Target, a DinB-like domain-containing protein from Sphingobacteriaceae: MSIKSDKQTLLQSLKFYEEFLKTVNEDVFLTTPPIDGWAYSEVYSHILGANLMSFIALEKCLNKTAEIKTKKPDWRVRLILFLGRFPPGKLKVPDSVADLVKKITKEEASNQLIRIRKKIEELNINFKNFDANYKMKHPRLGYLDAKNWLRFMVIHTRHHEKQIKRIAESFD

Starting design, a 72-residue minibinder: DEFDIDISAKDEAELIKIFKRLLKQFRNAKDPAKRRRILRQLIAVGIQLYKMGSDNDEVDELFDEFLDLAKQ

Computed backbone of the complex, before any changes:
């Protein structure tokens, strides 16, 4: 997939979260669902926090204020990036951002969605000065370049759409 | 089916052998349809190595070659 395609897919995924947010009242948004796991609010907090941190890392790679690392990512990370999704199975890829997830209001979620959408809309897809040697460390995935960070944002954001749908089904 | 090789029962050493054989076939294949079939098999083996938690330097080197060939 291309940088343009990844940007478009990410914006489409963010639109899913924006539209879904309108369909759920504040009480349900904050309520721990009948299934084990996160409330809607916690899923939103997680994906929004992860996207903001990822975008900062992406910008540092492009602005060459990131670390210089010549080694390619681990082959397992390269498989994820190649597939454009997490592989099937019981293995979970821990995300250190997920360890600090907390509930947020619908207003906070909406404001953060607008903030990150605008940042992505303004992203220049040319990547004219791209250099894969400028990388930022992801706590679990290791050092990623700007293209890897954008691709990961797509993969991670799309992944959690399924979780939103499962939570919605559990309330039916 | 030839693209859905049963690999779930194979150990790491067997999977690495299969991956190497498939890479050789992929390198030599000219027909786009044949290349796509072999690519699907390489992905399936790669996913199985991932699921078992393979941490073998040889797998890392094989994935370098795989990804370079897949870009062609």
């Amino acid at each position: 997939m291309s940088i343009k395609s990844d940007k478009q897919t990410l914006l489409q995924s963010l639109k899913f979260y924006e539209e879904f947010l309108k369909t759920v009242n504040e009480d349900v948004f904050l309520t721990t669902p009948p299934i084990d796991g996160w409330a809607y609010s916690e899923v939103y907090s997680h994906i929004l926090g992860a996207n903001l941190m990822s975008f900062i890392a992406l910008e540092k790679c492009l602005n060459k204020t990131a670390e210089i690392k010549t080694k390619k990512p681990d082959w397992r990370v390269r498989l994820i990036l190649f597939l454009g999704r997490f592989p099937p199975g019981k293995l979970k890829v821990p995300d250190s951002v997920a360890d600090l997830v907390k509930k947020i209001t619908k207003e906070e979620a909406s404001n953060q969605l607008i903030r990150i959408r605008k940042k992505i809309e303004e992203l220049n897809i040319n990547f004219k000065n791209f250099d894969a040697n400028y990388k930022m460390k992801h706590p679990r995935l290791g050092y990623l370049d700007a293209k890897n960070w954008l691709r990961f944002m797509v993969i991670h954001t799309r992944h959690h759409e399924k979780q939103i749908k499962r939570i919605a089904e559990s309330f039916d | 089916d030839e693209f859905d090789i049963d690999i779930s029962a194979k150990d790491e050493a067997e999977l690495i052998k299969i991956f190497k054989r498939l890479l050789k076939q992929f390198r030599n294949a000219k027909d786009p349809a044949k290349r796509r079939r072999i690519l699907r098999q390489l992905i399936a083996v790669g996913i199985q190595l991932y699921k078992m938690g393979s941490d073998n330097d040889e797998v890392d080197e094989l994935f370098d070659e795989f990804l370079d060939l897949a870009k062609q």

The site was a largely hydrophobic stretch of the target. A helix supplied W75, L79, I80, F82 and L83, along with the positively charged R76 and R78. K72 and D74 lay in the loop before it, and P87, P88, G89 and L91 in the loop after it.

The binder met this surface with its second and third helices. From helix 2, I43, I47, L49 and Y50 lay against the target's helix, with I47 and Y50 also reaching the proline-containing loop. From helix 3, V59 and F63 touched target W75, while F66, L67 and A70 gathered around target F82. Binder D55, D60 and D64 formed salt bridges with the target's basic residues. Every structure and outcome here came from computer prediction, and none was measured in an experiment. Each trial was compared with the parent sequence, meaning the best design up to that point, and swaps always refer to binder residues.

Trial 1 made the swap V59I, which was computed to be favorable. In helix 3, valine had rested against target W75, and isoleucine kept that contact. Its extra carbon may have filled the space beside the indole ring more fully. Elsewhere, binder Y50 picked up target L91 and binder D60 gained a backbone hydrogen bond with target R78, so a small settling of the whole interface could also have contributed. V59I was carried into the parent sequence.

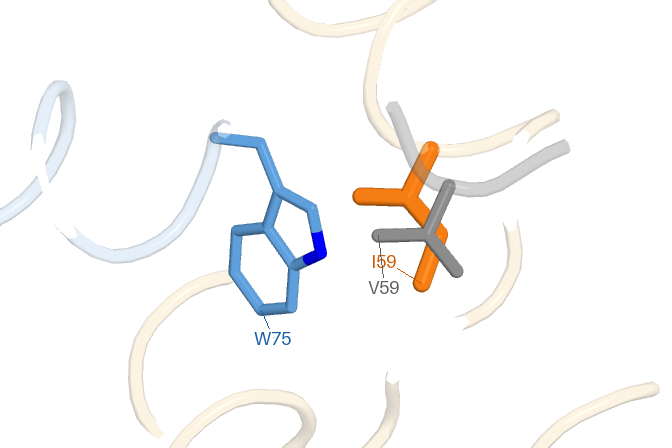
V59I beside target W75, with the old side chain in gray, the new one in orange and the target in blue. Only one of the repeated predictions is pictured each time, with dashes for its possible hydrogen bonds; the text follows the consensus of the predictions, so the two can differ.

Trial 2 tried D55S, and the computed effect was neutral. Position 55 lies in the loop between binder helices 2 and 3. The aspartate had bridged to target R76 in the starting model, but in this parent it only grazed that residue, as did the serine. A marginal contact probably had little to lose when its charge was removed. The parent sequence kept D55.

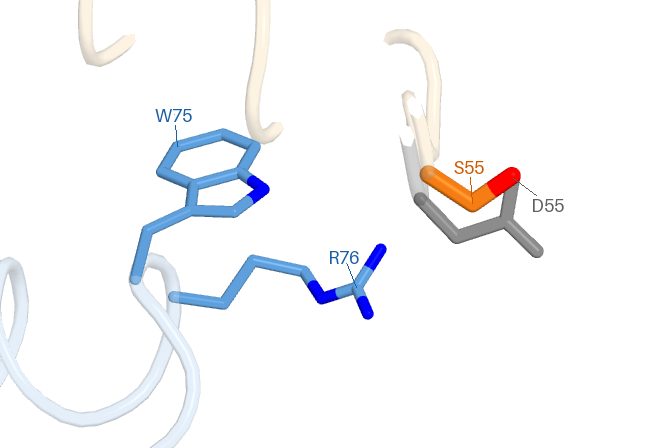
D55S with target W75 and R76.

Trial 3 combined E2R with G46A, and the pair was computed to be favorable. Position 2, near the binder's N-terminus, had no consistent contact with the target as either residue. In helix 2, G46 had only brushed target W75 and L79, whereas alanine settled against L79. A methyl group can fill a small hydrophobic gap, and alanine also supports a helix better than glycine does. That made G46A the more plausible source of the gain, although neither swap was tested alone. Both joined the parent sequence.

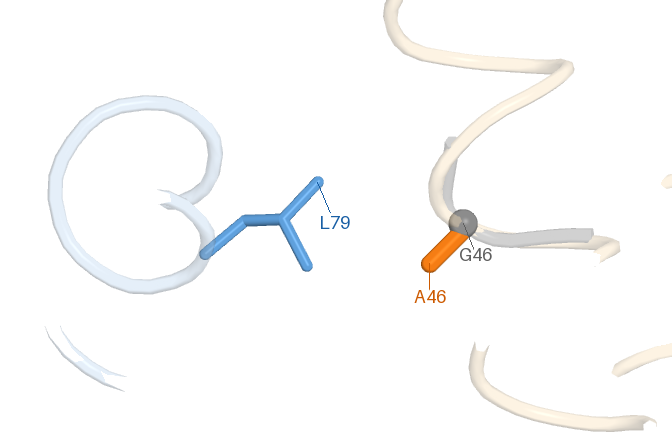
G46A next to target L79.

In trial 4, I47L made no appreciable difference to the prediction. The isoleucine in helix 2 had touched target L83 and P87. Leucine retained P87 and let go of L83, which binder I43 took up. The two side chains are the same size and similarly hydrophobic, so the packing seemed to have been redistributed without a net gain. I47 stayed.

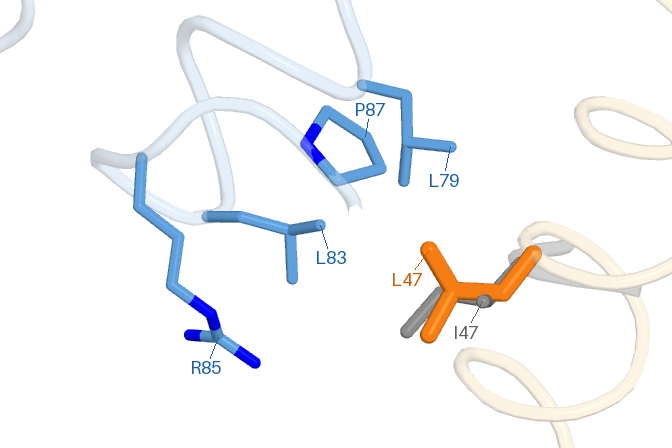
I47L among target L79, L83, R85 and P87.

Trial 5 introduced L67E, another swap computed to be neutral. Leucine in helix 3 had lain against target R78 and F82. Glutamate still ran alongside R78 and added a salt bridge to it, but no longer touched F82, and binder I47 lost target P87. The new charge pair may have roughly repaid the lost hydrophobic contact. The parent sequence retained L67.

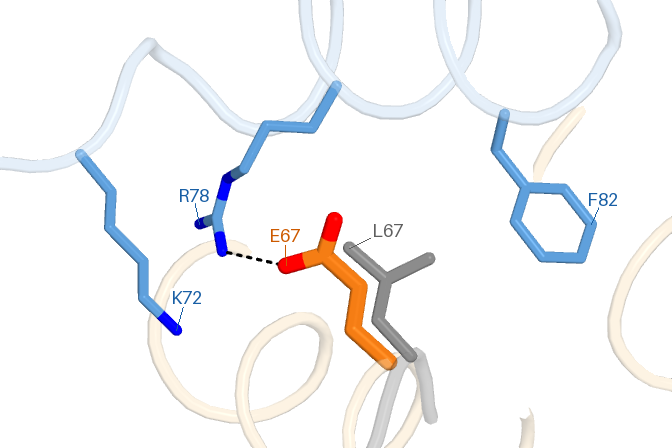
L67E with target K72, R78 and F82.

The swap in trial 6, F63Y, was computed to be strongly unfavorable. Phenylalanine in helix 3 had sat against target W75, R78 and L79, and tyrosine touched the same residues, so the contacts alone did not explain the drop. One possibility was that the added hydroxyl entered a snug, mostly nonpolar space. Burying such a group without a hydrogen-bond partner costs it its interactions with water and returns little. F63 was kept.

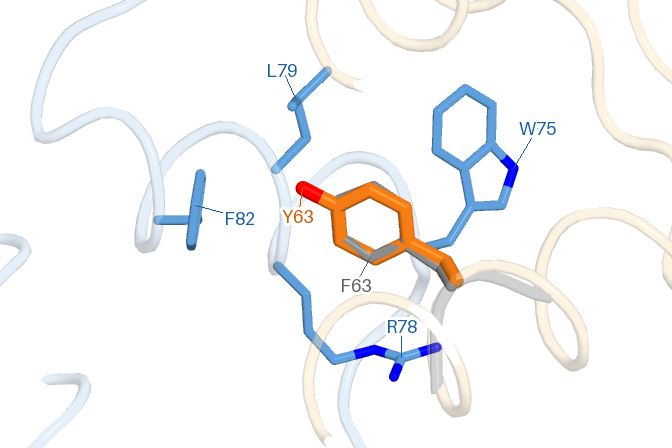
F63Y among target W75, R78, L79 and F82.

Trial 7 tested Y50F, which left the computed result essentially unchanged. Y50 in helix 2 had spanned target W75, R76, L79, I80, P87 and L91, linking the target's helix to the loop that follows. Phenylalanine preserved all of these and also touched P88 and G89. The ring therefore appeared to do the work here, with the hydroxyl dispensable. The parent sequence kept its tyrosine.

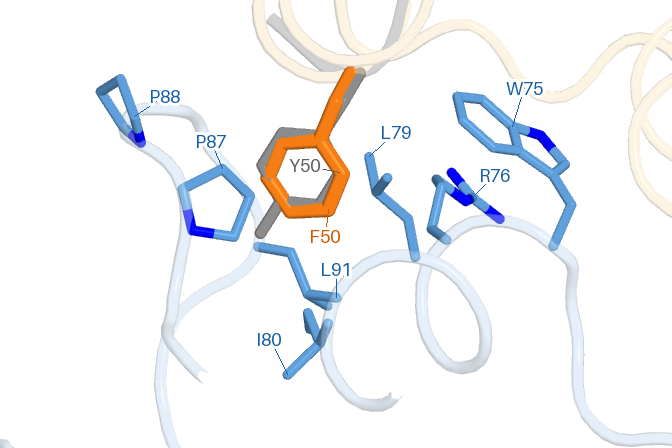
Y50F with target W75, R76, L79, I80, P87, P88 and L91.

Trial 8 made Y50I, and the computed effect was strongly unfavorable. Isoleucine still met target W75, R76, L79 and L91 but lost I80 and P87. Elsewhere, binder I43 gained target L83, and binder D60 no longer sat close to the like-charged target D74, but these shifts evidently did not compensate. Hydrophobicity alone seemed insufficient, since a short, branched side chain cannot cover the same span as a broad aromatic ring. The swap was discarded.

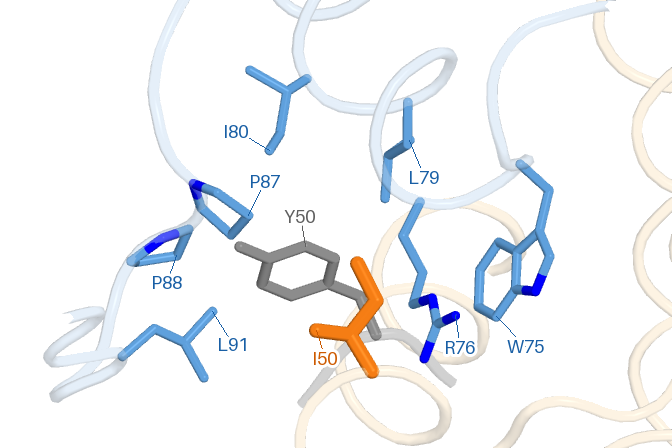
Y50I with target W75, R76, L79, I80, P87, P88 and L91.

For trial 9 the swap was L49V, computed to be unfavorable. Both side chains touched target W75 from helix 2, so no change of partner accounted for the result. Valine is shorter and may have covered the indole less well, and its branching close to the backbone makes it a poorer helix former than leucine. L49 remained.

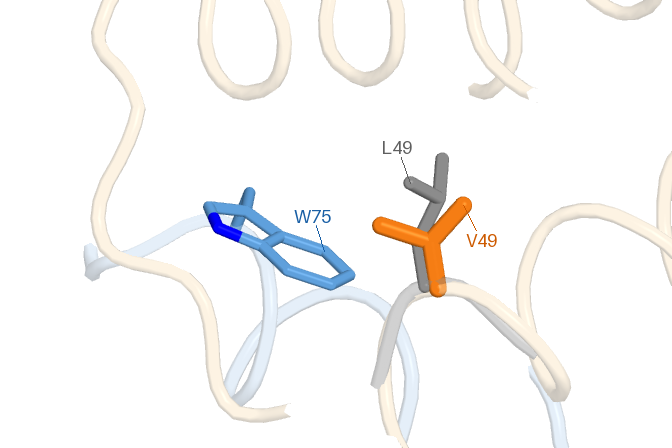
L49V beside target W75.

Trial 10 brought I47F, which was computed to be unfavorable by a large margin. Phenylalanine kept the isoleucine's contacts with target L83 and P87 and extended to L79 and P88. Around it, binder I43 shifted from target F82 to L83, and binder K51 gained target L91. Since leucine had been tolerated at position 47, the likely problem was bulk, with the ring disturbing the fit of its neighbors. Touching more of the target did not amount to fitting it better, and I47 was retained.

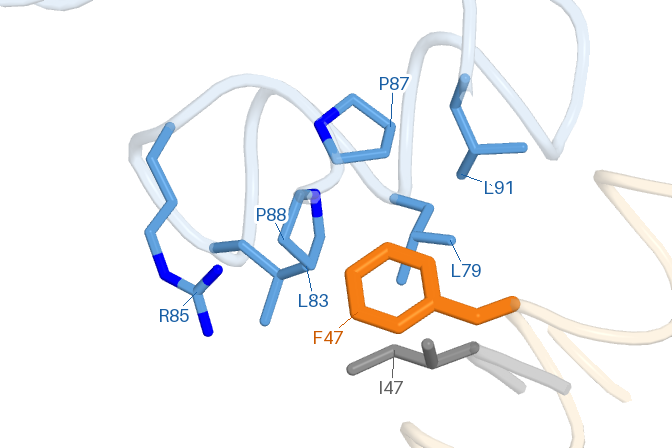
I47F among target L79, L83, R85, P87, P88 and L91.

In trial 11, K51W was computed to be unfavorable. The lysine near the end of helix 2 had rested on target P88. Tryptophan spread across target P87, P88, G89 and L91 and formed a hydrogen bond with the P88 backbone, while binder Y50 lost its contact with L91. The indole may have competed with Y50 for the loop, although the contacts gave no firm explanation. The parent sequence kept K51.

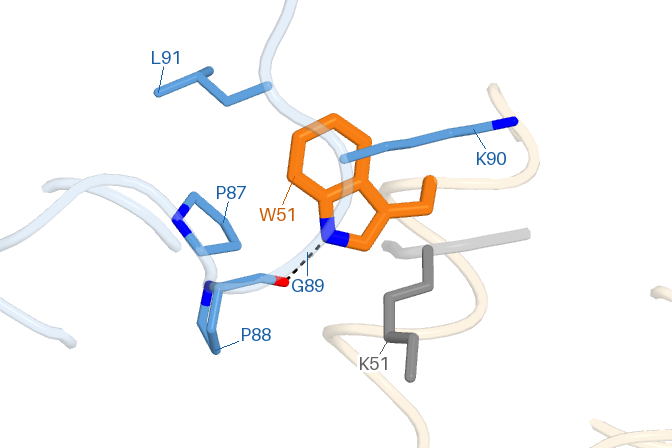
K51W against target P87, P88, G89, K90 and L91.

Trial 12 paired Y50H with M52D, and together they were computed to be unfavorable. Histidine kept target W75, R76, L79 and L91 but gave up I80 and P87, just as isoleucine had. Position 52 in helix 2 made no lasting target contact before or after. The smaller, more polar ring at position 50 was a plausible cause, though an effect of aspartate on the binder's own helix could not be excluded. Neither swap was adopted.

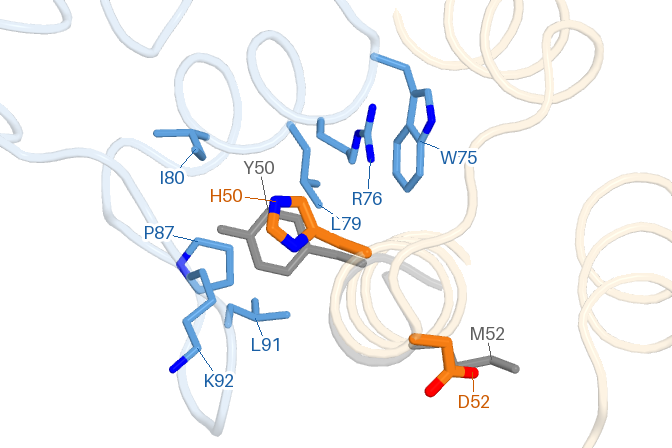
Y50H and M52D with target W75, R76, L79, I80, P87, L91 and K92.

Trial 13 applied L49E and D55E, with an unfavorable computed outcome. Glutamate at position 49 still touched target W75, but put a charged group where leucine had offered a nonpolar surface. In this parent, D55 had formed a salt bridge with target R76 while lying near the like-charged target D74, whereas E55 made only glancing contact with R76. A new salt bridge between binder D1 and target R85 did not rescue the design. Either swap could have contributed, and both were dropped.

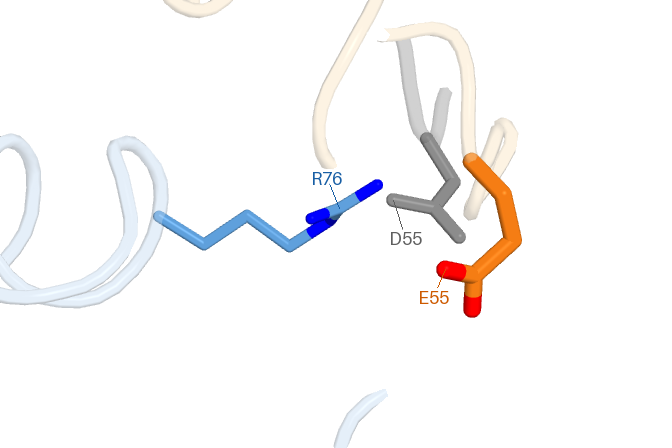
D55E near target R76.

In trial 14, L42I together with I59V was computed to be neutral. Position 42 in helix 2 had no persistent target contact as either residue, and valine at position 59 touched target W75 as isoleucine had. Binder A70 lost target F82, and binder D60 was no longer close to target D74. Undoing the swap from trial 1 thus had no clear cost in this setting. Either L42I offset a loss, or the advantage of isoleucine depended on the surrounding sequence. The parent sequence was unchanged.

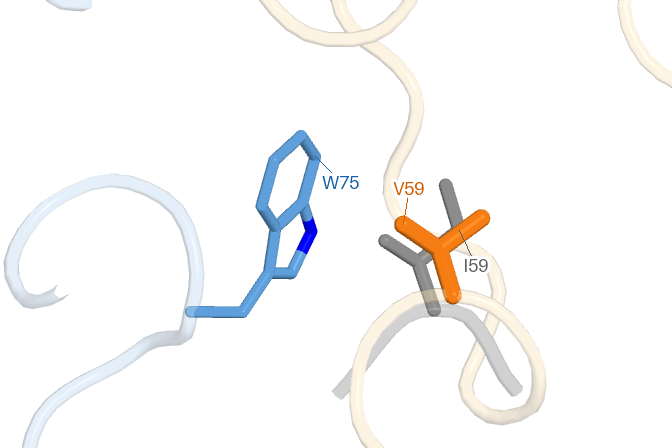
I59V beside target W75.

Trial 15 combined L49G with I59V and was computed to be unfavorable. V59 maintained contact with target W75, but glycine at position 49 scarcely reached it. Binder Y50 also lost W75, and binder D60 lost its hydrogen bond to the W75 backbone. Given that I59V had been tolerated alongside L42I, and that the other replacements of L49 had accompanied worse predictions, L49G was the likelier cause. Removing the side chain may have loosened the whole arrangement around the tryptophan. Neither swap was kept.

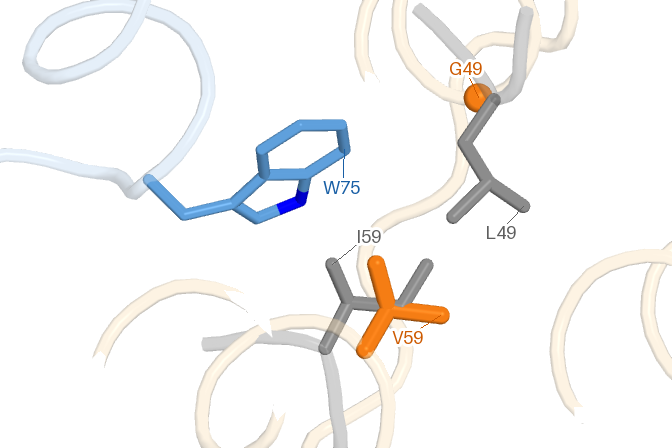
I59V and L49G around target W75.

Trial 16 made A46V and G53L, a combination computed to be unfavorable. Valine kept the alanine's contact with target L79 and added W75. In the binder's loop, G53 had grazed target R76, while leucine lay against target K92. Meanwhile, binder L49 lost target W75 and binder L67 lost target R78. Valine may have been too large for the gap and displaced L49, or the loop may have needed the flexibility of glycine. The trial could not separate these possibilities, and the parent sequence stood.

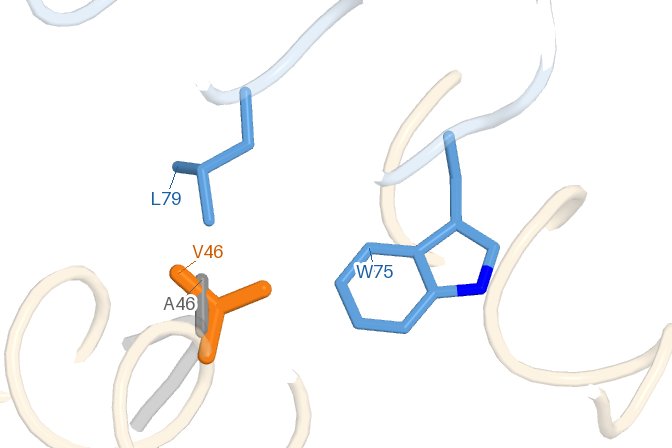
A46V with target W75 and L79.

The best design overall was the one from trial 3, carrying E2R, G46A and V59I. It was computed to be favorable relative to the start, and its interface was predicted with confidence.

Final design: DRFDIDISAKDEAELIKIFKRLLKQFRNAKDPAKRRRILRQLIAVAIQLYKMGSDNDEIDELFDEFLDLAKQ

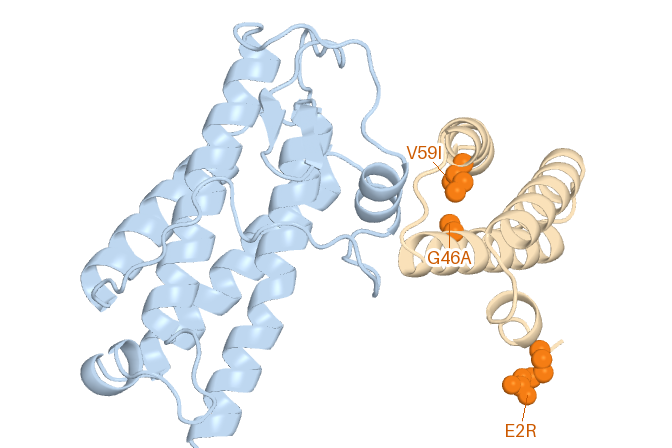
The whole final complex, with the target in pale blue, the binder in pale orange and the side chains that differ from the start as orange spheres.

Taken together, the predictions favored a close hydrophobic fit around target W75 and L79. On the binder, that meant phenylalanine at position 63, leucine at 49, and tyrosine or phenylalanine at 50, where the ring also reached target I80 and P87. Position 47 suited isoleucine or leucine. Alanine at 46 and isoleucine at 59 belonged to the best design, though the first was never isolated and the second was not clearly needed in every setting. Binder I43, F66, L67 and A70 covered target F82, while D60 and D64 supplied negative charge to target R78 and, for D64, K72. Of these, only L67 was varied, and it tolerated glutamate.

The predictions argued against a hydroxyl at binder position 63, smaller side chains at 49 or 50, and bulky aromatics at 47 or 51. Less certainly, because they came in paired swaps, they also disfavored a charge at 49 and valine at 46. Against this target, the models favored side chains sized to the available space over those that simply reached more residues.